# Side-chain changes in a minibinder against a DUF6036 protein

The target was a bacterial DUF6036 domain-containing protein.

Target sequence: MLNRLKDVFESFQKHEVRYIVIGGIAAVLYGVPRATFDLDILIEASPENTQHLLDALLDAGIGTASLTNVDEILSNEITIFKDRVRIDVQTSTPGLRFQDAWNRRTTLEYQGQSFYVVSREDLISSKKAAGRDVDLHDVRLLQLPIKEDDV

Starting binder sequence: HGWEASLEPFGNMYGFSLKLGSGKKILIIKDVPKEESEIRELILALEELIEIGEDFVERLSGKDRKQLKEVIEALKKALREAEAAN

Co-folded model of the target and the binder:
Amino acid sequence: MLNRLKDVFESFQKHEVRYIVIGGIAAVLYGVPRATFDLDILIEASPENTQHLLDALLDAGIGTASLTNVDEILSNEITIFKDRVRIDVQTSTPGLRFQDAWNRRTTLEYQGQSFYVVSREDLISSKKAAGRDVDLHDVRLLQLPIKEDDV
Amino acid sequence: HGWEASLEPFGNMYGFSLKLGSGKKILIIKDVPKEESEIRELILALEELIEIGEDFVERLSGKDRKQLKEVIEALKKALREAEAAN
Repeated sequence: MLNRLKDVFESFQKHEVRYIVIGGIAAVLYGVPRATFDLDILIEASPENTQHLLDALLDAGIGTASLTNVDEILSNEITIFKDRVRIDVQTSTPGLRFQDAWNRRTTLEYQGQSFYVVSREDLISSKKAAGRDVDLHDVRLLQLPIKEDDV
Repeated sequence: HGWEASLEPFGNMYGFSLKLGSGKKILIIKDVPKEESEIRELILALEELIEIGEDFVERLSGKDRKQLKEVIEALKKALREAEAAN
């Protein structure tokens, strides 16, 4: 799972993309047991950062990024790139403000590649605000006492 | 009704654009393995669009959720027609 995304995260770092991993991958990283194959990210919704995102996606071999532009991404709540991997780019998400979540972000590492993940607390808040059955189930699991071997 | 969608081929890729009341969303689909016919490639693209749409339904509420369900049913109808033509 994460090894298929390594090039994407490397490119995000190279291009200085301001992003935060949210959703299912973030939940799995905090010990929620479920399969997920989609990368969900929240980005800073600025023209400069969105251009960095598109450049990074193209450099990482996500050719579907050539089918859109900065203005189009910024006009949508979510843009989905179904490519060699699926990447869901959100400019907003319930219960989170980008700058606040950015300031509280967790940095994780996989095989020498760092990437940014939403904090456990912000993940819980976002899933409560979304209110879907899957999200409320995730919230329950995220609020259980921490087992050392789940981390 | 109340929503706008288009599906456009770009070589071996398809761009699906959907506009709902809450904002515009873009679904971009890379073609699956090459087939001998374009109808088989369309079938695979429709299957992926339906899967993504059903996953995304749970992220929406109210009128937007209803509209996405209508889009999914239209895609399922198109899939059945493509399968019958195959």

All structures and outcomes here were computed, so every statement about affinity is a prediction rather than a measurement.

## The charged residues of binder helix 1

The first trial changed R to Y at position 59 of the starting binder, which served as the initial reference. R59, in helix 1, formed salt bridges with target D40 and D88. It also lay near the positive charges of target R86 and R132, resting against the latter. Predicted affinity fell, and R59 was kept. The variant could not be placed on the target with confidence. A neutral tyrosine cannot form salt bridges, so losing the pairing with the aspartates was the likely cost.

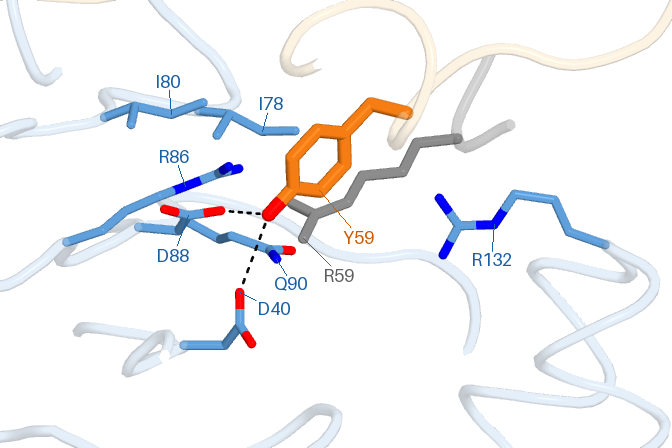
R to Y at binder position 59, with the old side chain in gray, the new one in orange and target residues, including D40, R86, D88 and R132, in blue. In every panel, a dashed line is a polar contact in that particular model; a bond that most other predictions lack is treated as absent in the text.

Trial 2 changed D to S at position 55, a turn earlier in the helix. Binder D55 made a salt bridge with target R86 but sat close to the like charge of target D38. Predicted affinity held about level, leaving the reference in place. The serine hydrogen-bonded to target R86, and binder K24 gained a salt bridge with target E77. Giving up an attraction and a repulsion together may have been an even trade.

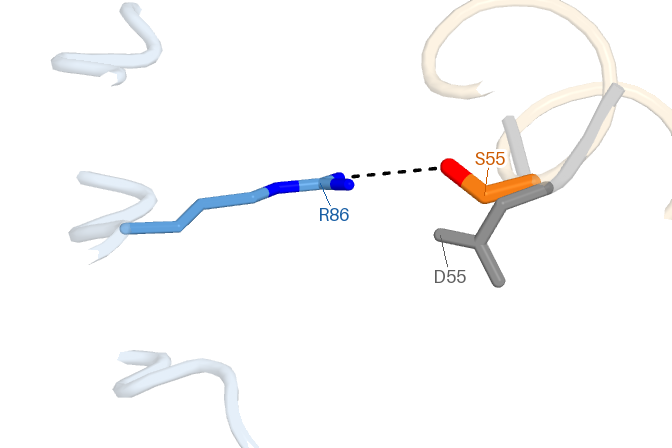
D to S at binder position 55, beside target R86.

## Binder strand 3 beside target I80 and K82

In trial 3, the change was I to T at position 28, where the binder's isoleucine only grazed target I80. There was a fall in predicted affinity, and the change was dropped. No reliable model of the complex emerged. Threonine is smaller and more polar, and may have suited this greasy spot less well, though so light a contact explained little.

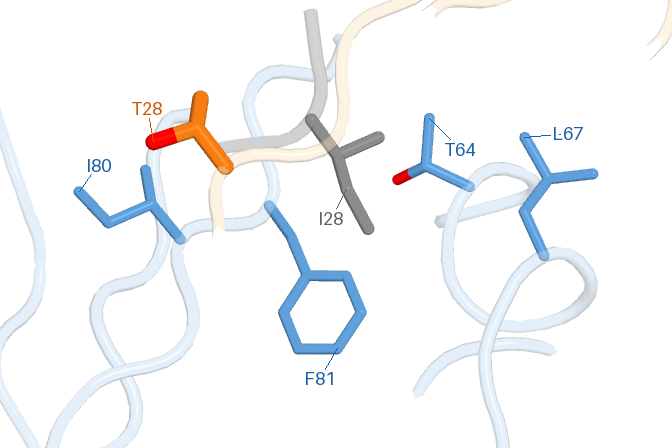
I to T at binder position 28, with target T64, L67, I80 and F81.

Trial 4 changed K to Y at position 30, on the same strand, where the binder's lysine lay against target K82. Predicted affinity rose sharply, and this variant became the reference. The tyrosine also rested on target K82, while binder F56 gained contact with target I80. The probable benefit was the removal of a positive charge from beside another lysine without giving up the packing.

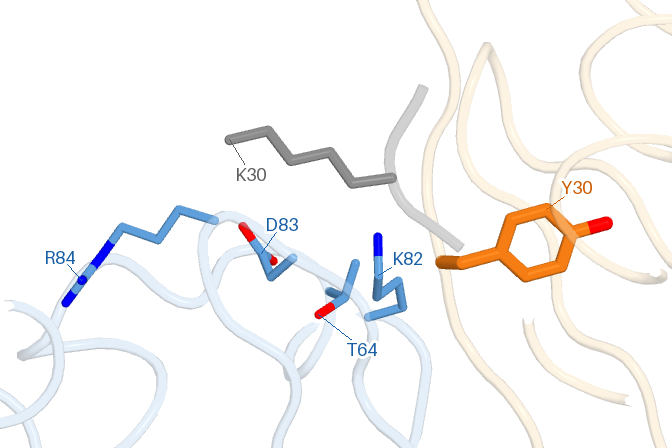
K to Y at binder position 30, with target T64, K82, D83 and R84.

Trial 5 repeated I to T at position 28, now with Y30 present. In this reference, binder I28 was packed against target I80. Predicted affinity fell steeply, so I28 stayed. Again the binding arrangement was too uncertain to read. The fuller contact with target I80 may have left more to lose, and both threonine trials suggested a need for a nonpolar side chain here.

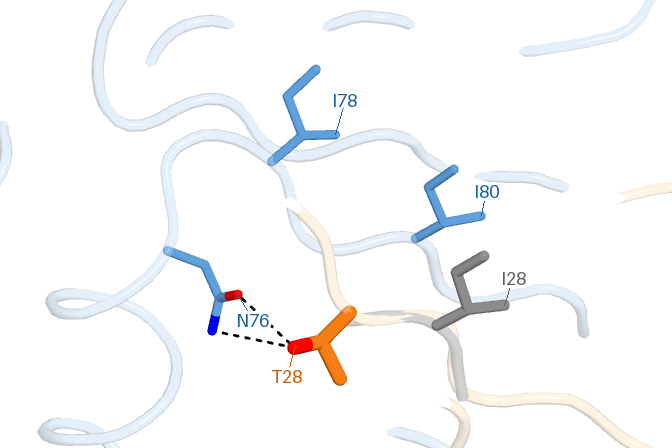
I to T at position 28 of the Y30 binder, with target N76, I78 and I80.

## Helix 1, strand 3 and the nearby binder loops

Trial 6 changed L to Y at position 60, in the loop after helix 1, where the leucine just brushed target R132. The change left predicted affinity about where it was and was not adopted. Y60 hydrogen-bonded to target E77. Binder I26 and R59 gained packing against target I78 and D88, respectively, while binder I52 lost its contact with target I80. These gains and the loss may have offset one another.

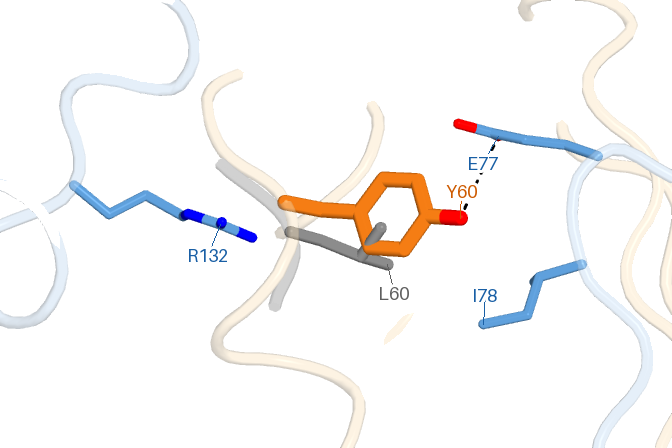
L to Y at binder position 60, with target E77, I78 and R132.

Next, trial 7 changed E to W at position 48 in helix 1, whose glutamate formed a salt bridge with target K82. Predicted affinity fell, and the reference kept E48. The tryptophan found no lasting contact with the target, although binder R59 gained a salt bridge with target D38. The large ring apparently offered nothing to replace a negative partner for the target's lysine.

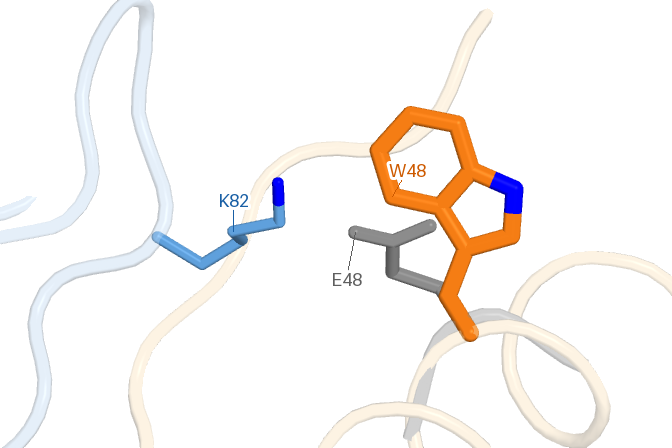
E to W at binder position 48, with target K82.

Trial 8 returned to strand 3 with I to M at position 28, the binder residue lying against target I80. Predicted affinity was essentially unchanged, and so the reference stood. Methionine preserved that contact, and binder S61 came to rest against target R132. Set beside the threonine results, this suggested that nonpolar character mattered more here than isoleucine's exact shape.

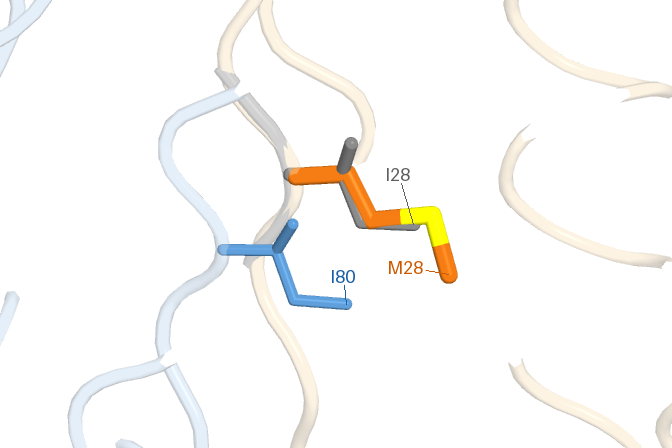
I to M at binder position 28, beside target I80.

In trial 9, the change was I to W at position 52, a helix 1 residue that touched target I80 and K82. A fall in predicted affinity ruled it out. The tryptophan still met target I80 but no longer K82, which binder I28 now touched. The ring was probably too bulky to sit against both target residues as isoleucine had.

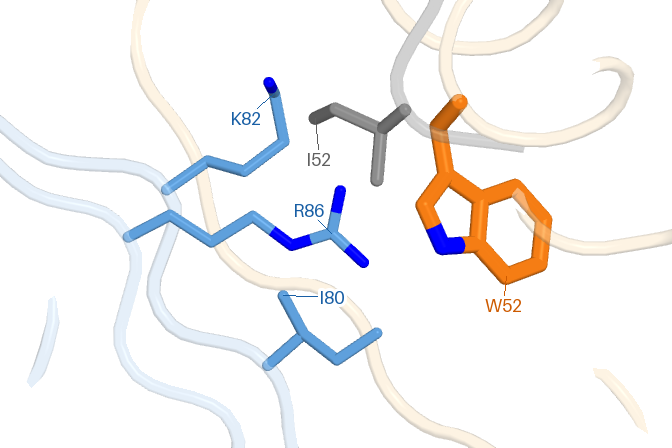
I to W at binder position 52, with target I80, K82 and R86.

Trial 10 reversed a charge in helix 1, changing E to K at position 47. The glutamate had no persistent contact with the target. Predicted affinity hardly moved, and E47 remained. The lysine found no steady partner either. Neighbors in a helix point in different directions, which likely explained why position 47 tolerated a change when position 48 had not.

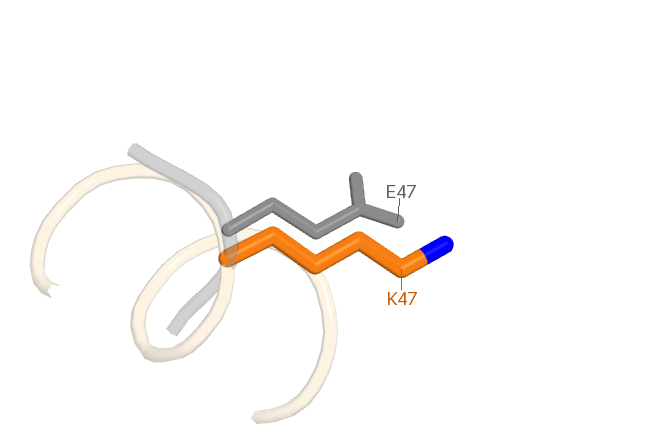
E to K at binder position 47, with no target residue near enough to be drawn.

Trial 11 changed I to M at position 52, again replacing the isoleucine that bridged target I80 and K82. Predicted affinity fell, and I52 was retained. Methionine kept the contact with target K82 but lost I80, while binder D31 gained a backbone hydrogen bond with target K82. Each replacement at this position had lost a different partner, suggesting that isoleucine's compact, branched shape was suited to meeting both.

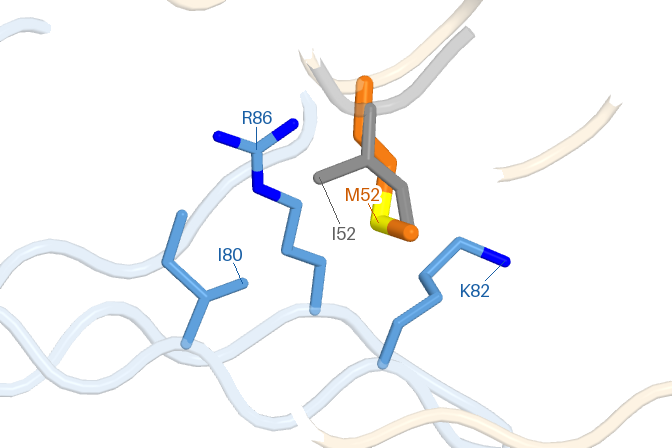
I to M at binder position 52, with target I80, K82 and R86.

Trial 12 changed S to D at position 37, a binder loop residue with no stable hold on the target. No real difference in predicted affinity followed, and the change was set aside. The aspartate likewise made no steady contact, so its charge was presumably too far from the interface to matter.

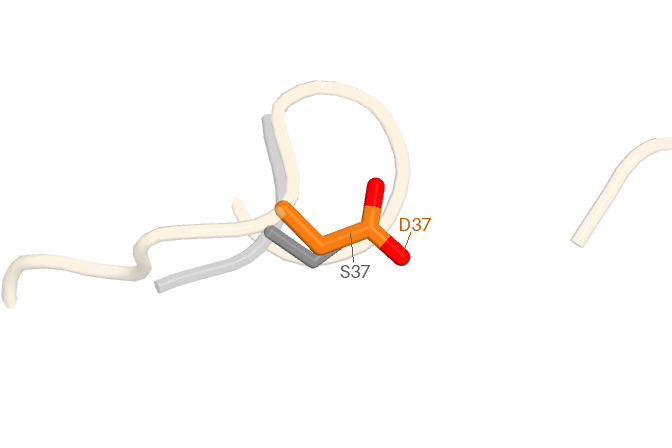
S to D at binder position 37, with no target residue within drawing range.

## The binder sheet and the target strand

Trial 13 changed Y to V at position 30, where the reference's tyrosine leaned on target K82. Predicted affinity rose, making the V30 variant the new reference. Valine kept the contact, and the backbone of binder D31 formed a hydrogen bond with that of target K82. Binder F56 lost its contact with target I80. Neither that contact nor an aromatic ring at position 30 therefore seemed necessary. Like tyrosine, valine is uncharged, and its small size and preference for strands may have helped the two backbones pair.

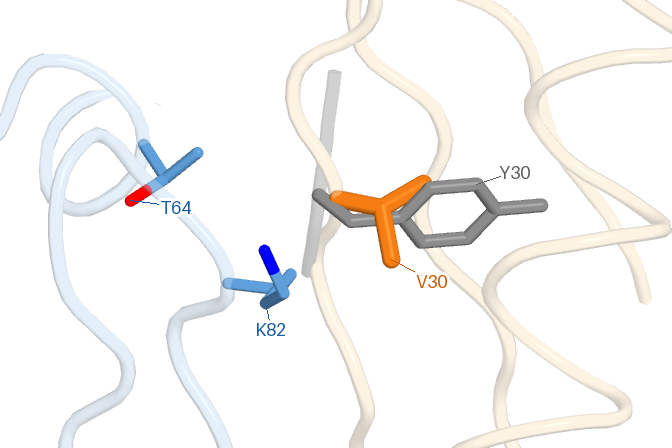
Y to V at binder position 30, with target T64 and K82.

In trial 14, the change was I to E at position 29. Binder I29 nestled among target T64, L67, T68 and F81, and its backbone hydrogen-bonded with those of target I80 and K82. Predicted affinity fell by a wide margin, so I29 was kept. The glutamate preserved the backbone bonds but lost target T68 and lay near the negative charge of target E72. Binder D31 gained contact with target D83. Putting a charge into a largely nonpolar pocket, close to a like charge, was the likely penalty.

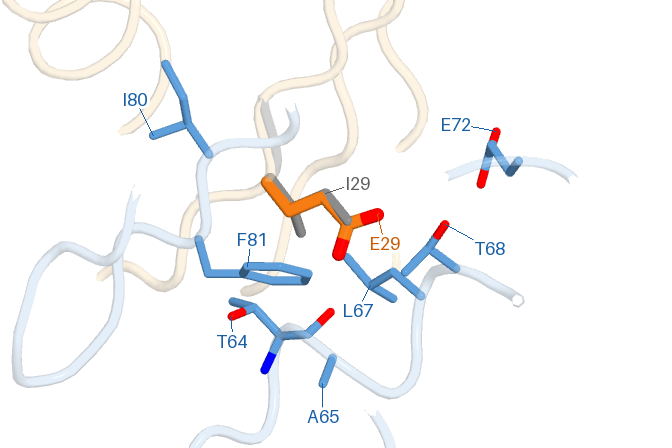
I to E at binder position 29, with target residues including T64, L67, T68, E72 and F81.

Trial 15 changed L to I at position 27. The leucine lay against target E72 and T79, and its backbone paired with target I78 and I80. The result was a large fall in predicted affinity, and L27 stayed. Isoleucine kept the packing and added target N76, but lost the backbone bond to target I78. Hydrogen bonds from binder K25, I26 and R59 to target E77, N76 and R132, respectively, also disappeared. Binder R59 now lay near the like charge of target R132, and binder D31 touched target D83. Isoleucine branches closer to the backbone than leucine, and that small difference may have pried this end of the paired strands apart.

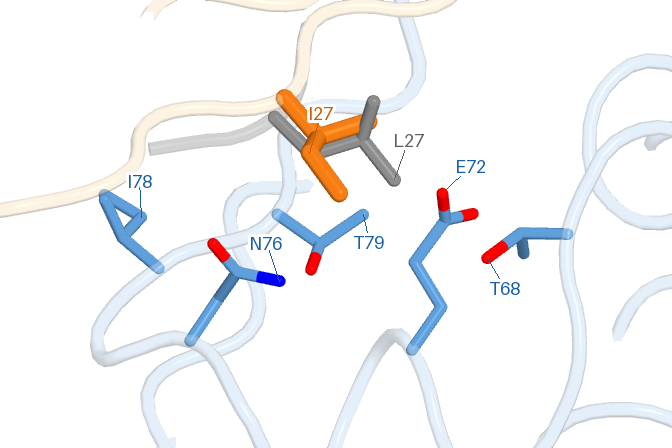
L to I at binder position 27, with target T68, E72, N76, I78 and T79.

Trial 16 changed G to I at position 15 in strand 2, where the glycine scarcely reached target L67. Predicted affinity stayed much the same, and the change was not carried forward. The new side chain packed against target L67 and binder M13 reached target G63, but binder R59 lost its hydrogen bond to target R132. The extra packing may have been worth little, or been balanced by that loss.

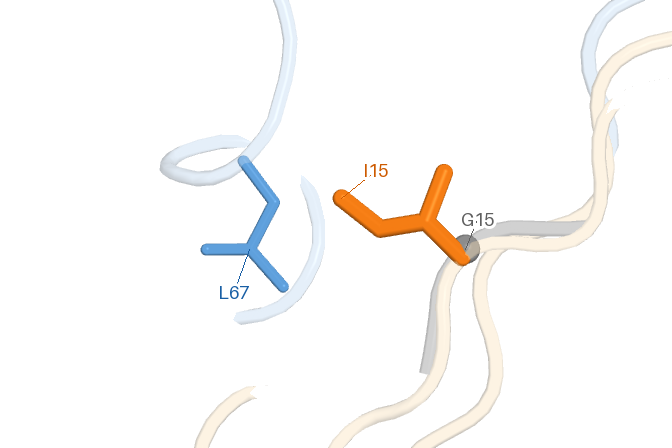
G to I at binder position 15, beside target L67.

## Binder helix 1 over target I78

Trial 17 changed F to D at position 56, where the binder's aromatic ring rested on target I78. Predicted affinity fell, and F56 was retained. The binder shifted on the target, with D56 hydrogen-bonding to the backbone of target G24 and making a backbone hydrogen bond with target K127. Binder R59 gained packing against target D88 but lost its hydrogen bond to target R132, and binder R65 came near that same positive residue. Aspartate probably could not replace the nonpolar contact that had helped seat the helix.

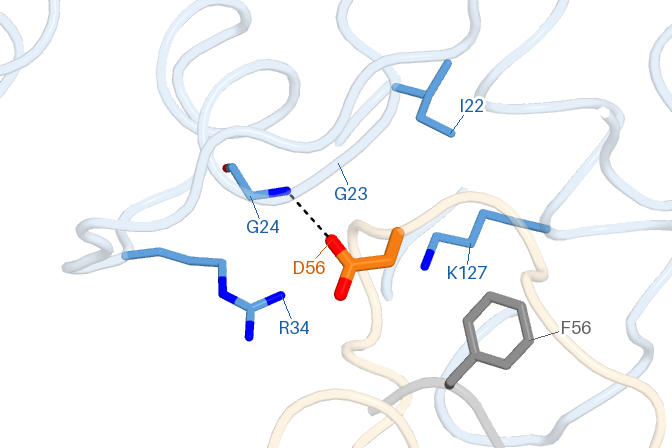
F to D at binder position 56, with the old binder laid onto the new pose and target I22, G23, G24, R34 and K127 drawn.

## The interface as a whole

The best design was the reference from trial 13. It differed from the start only by K to V at position 30, yet its predicted affinity was far higher, and its interface was modelled with confidence.

Final binder sequence: HGWEASLEPFGNMYGFSLKLGSGKKILIIVDVPKEESEIRELILALEELIEIGEDFVERLSGKDRKQLKEVIEALKKALREAEAAN

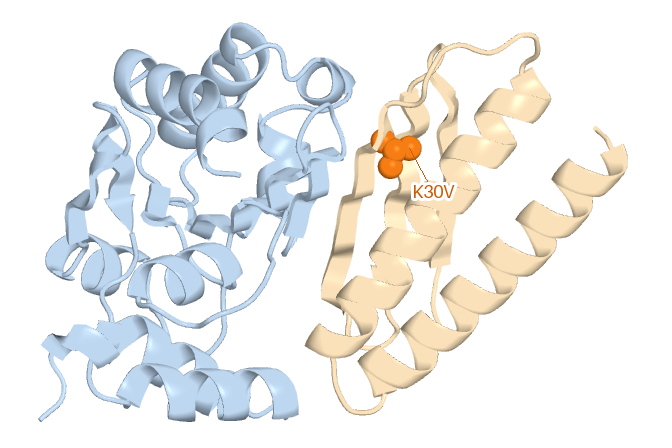
The whole final complex, with the target in pale blue, the binder in pale orange and the changed side chain, V30, as orange spheres.

The predictions favored a binder whose strand 3 paired backbone to backbone with the target from E77 to K82. Along that binder strand, they preferred leucine at 27, a nonpolar isoleucine or methionine at 28, and isoleucine at 29 to fill the pocket by target L67 and F81. At position 30, beside target K82, they favored an uncharged side chain, with valine the best of those tried.

On binder helix 1, the predictions favored I52 against target I80 and K82, and F56 against target I78. Complementary charges flanked this nonpolar patch: binder E48 for target K82, and binder R59 for target D38, D40 and D88. Binder positions 15, 37, 47, 55 and 60 each tolerated the one change tried, without clear benefit.

The predictions argued against lysine beside target K82, polar or charged side chains at binder positions 28, 29 and 56, and aromatic rings in place of the salt bridges at 48 and 59. Even nonpolar substitutions lowered predicted affinity at positions 27 and 52, where shape appeared to matter as much as chemistry.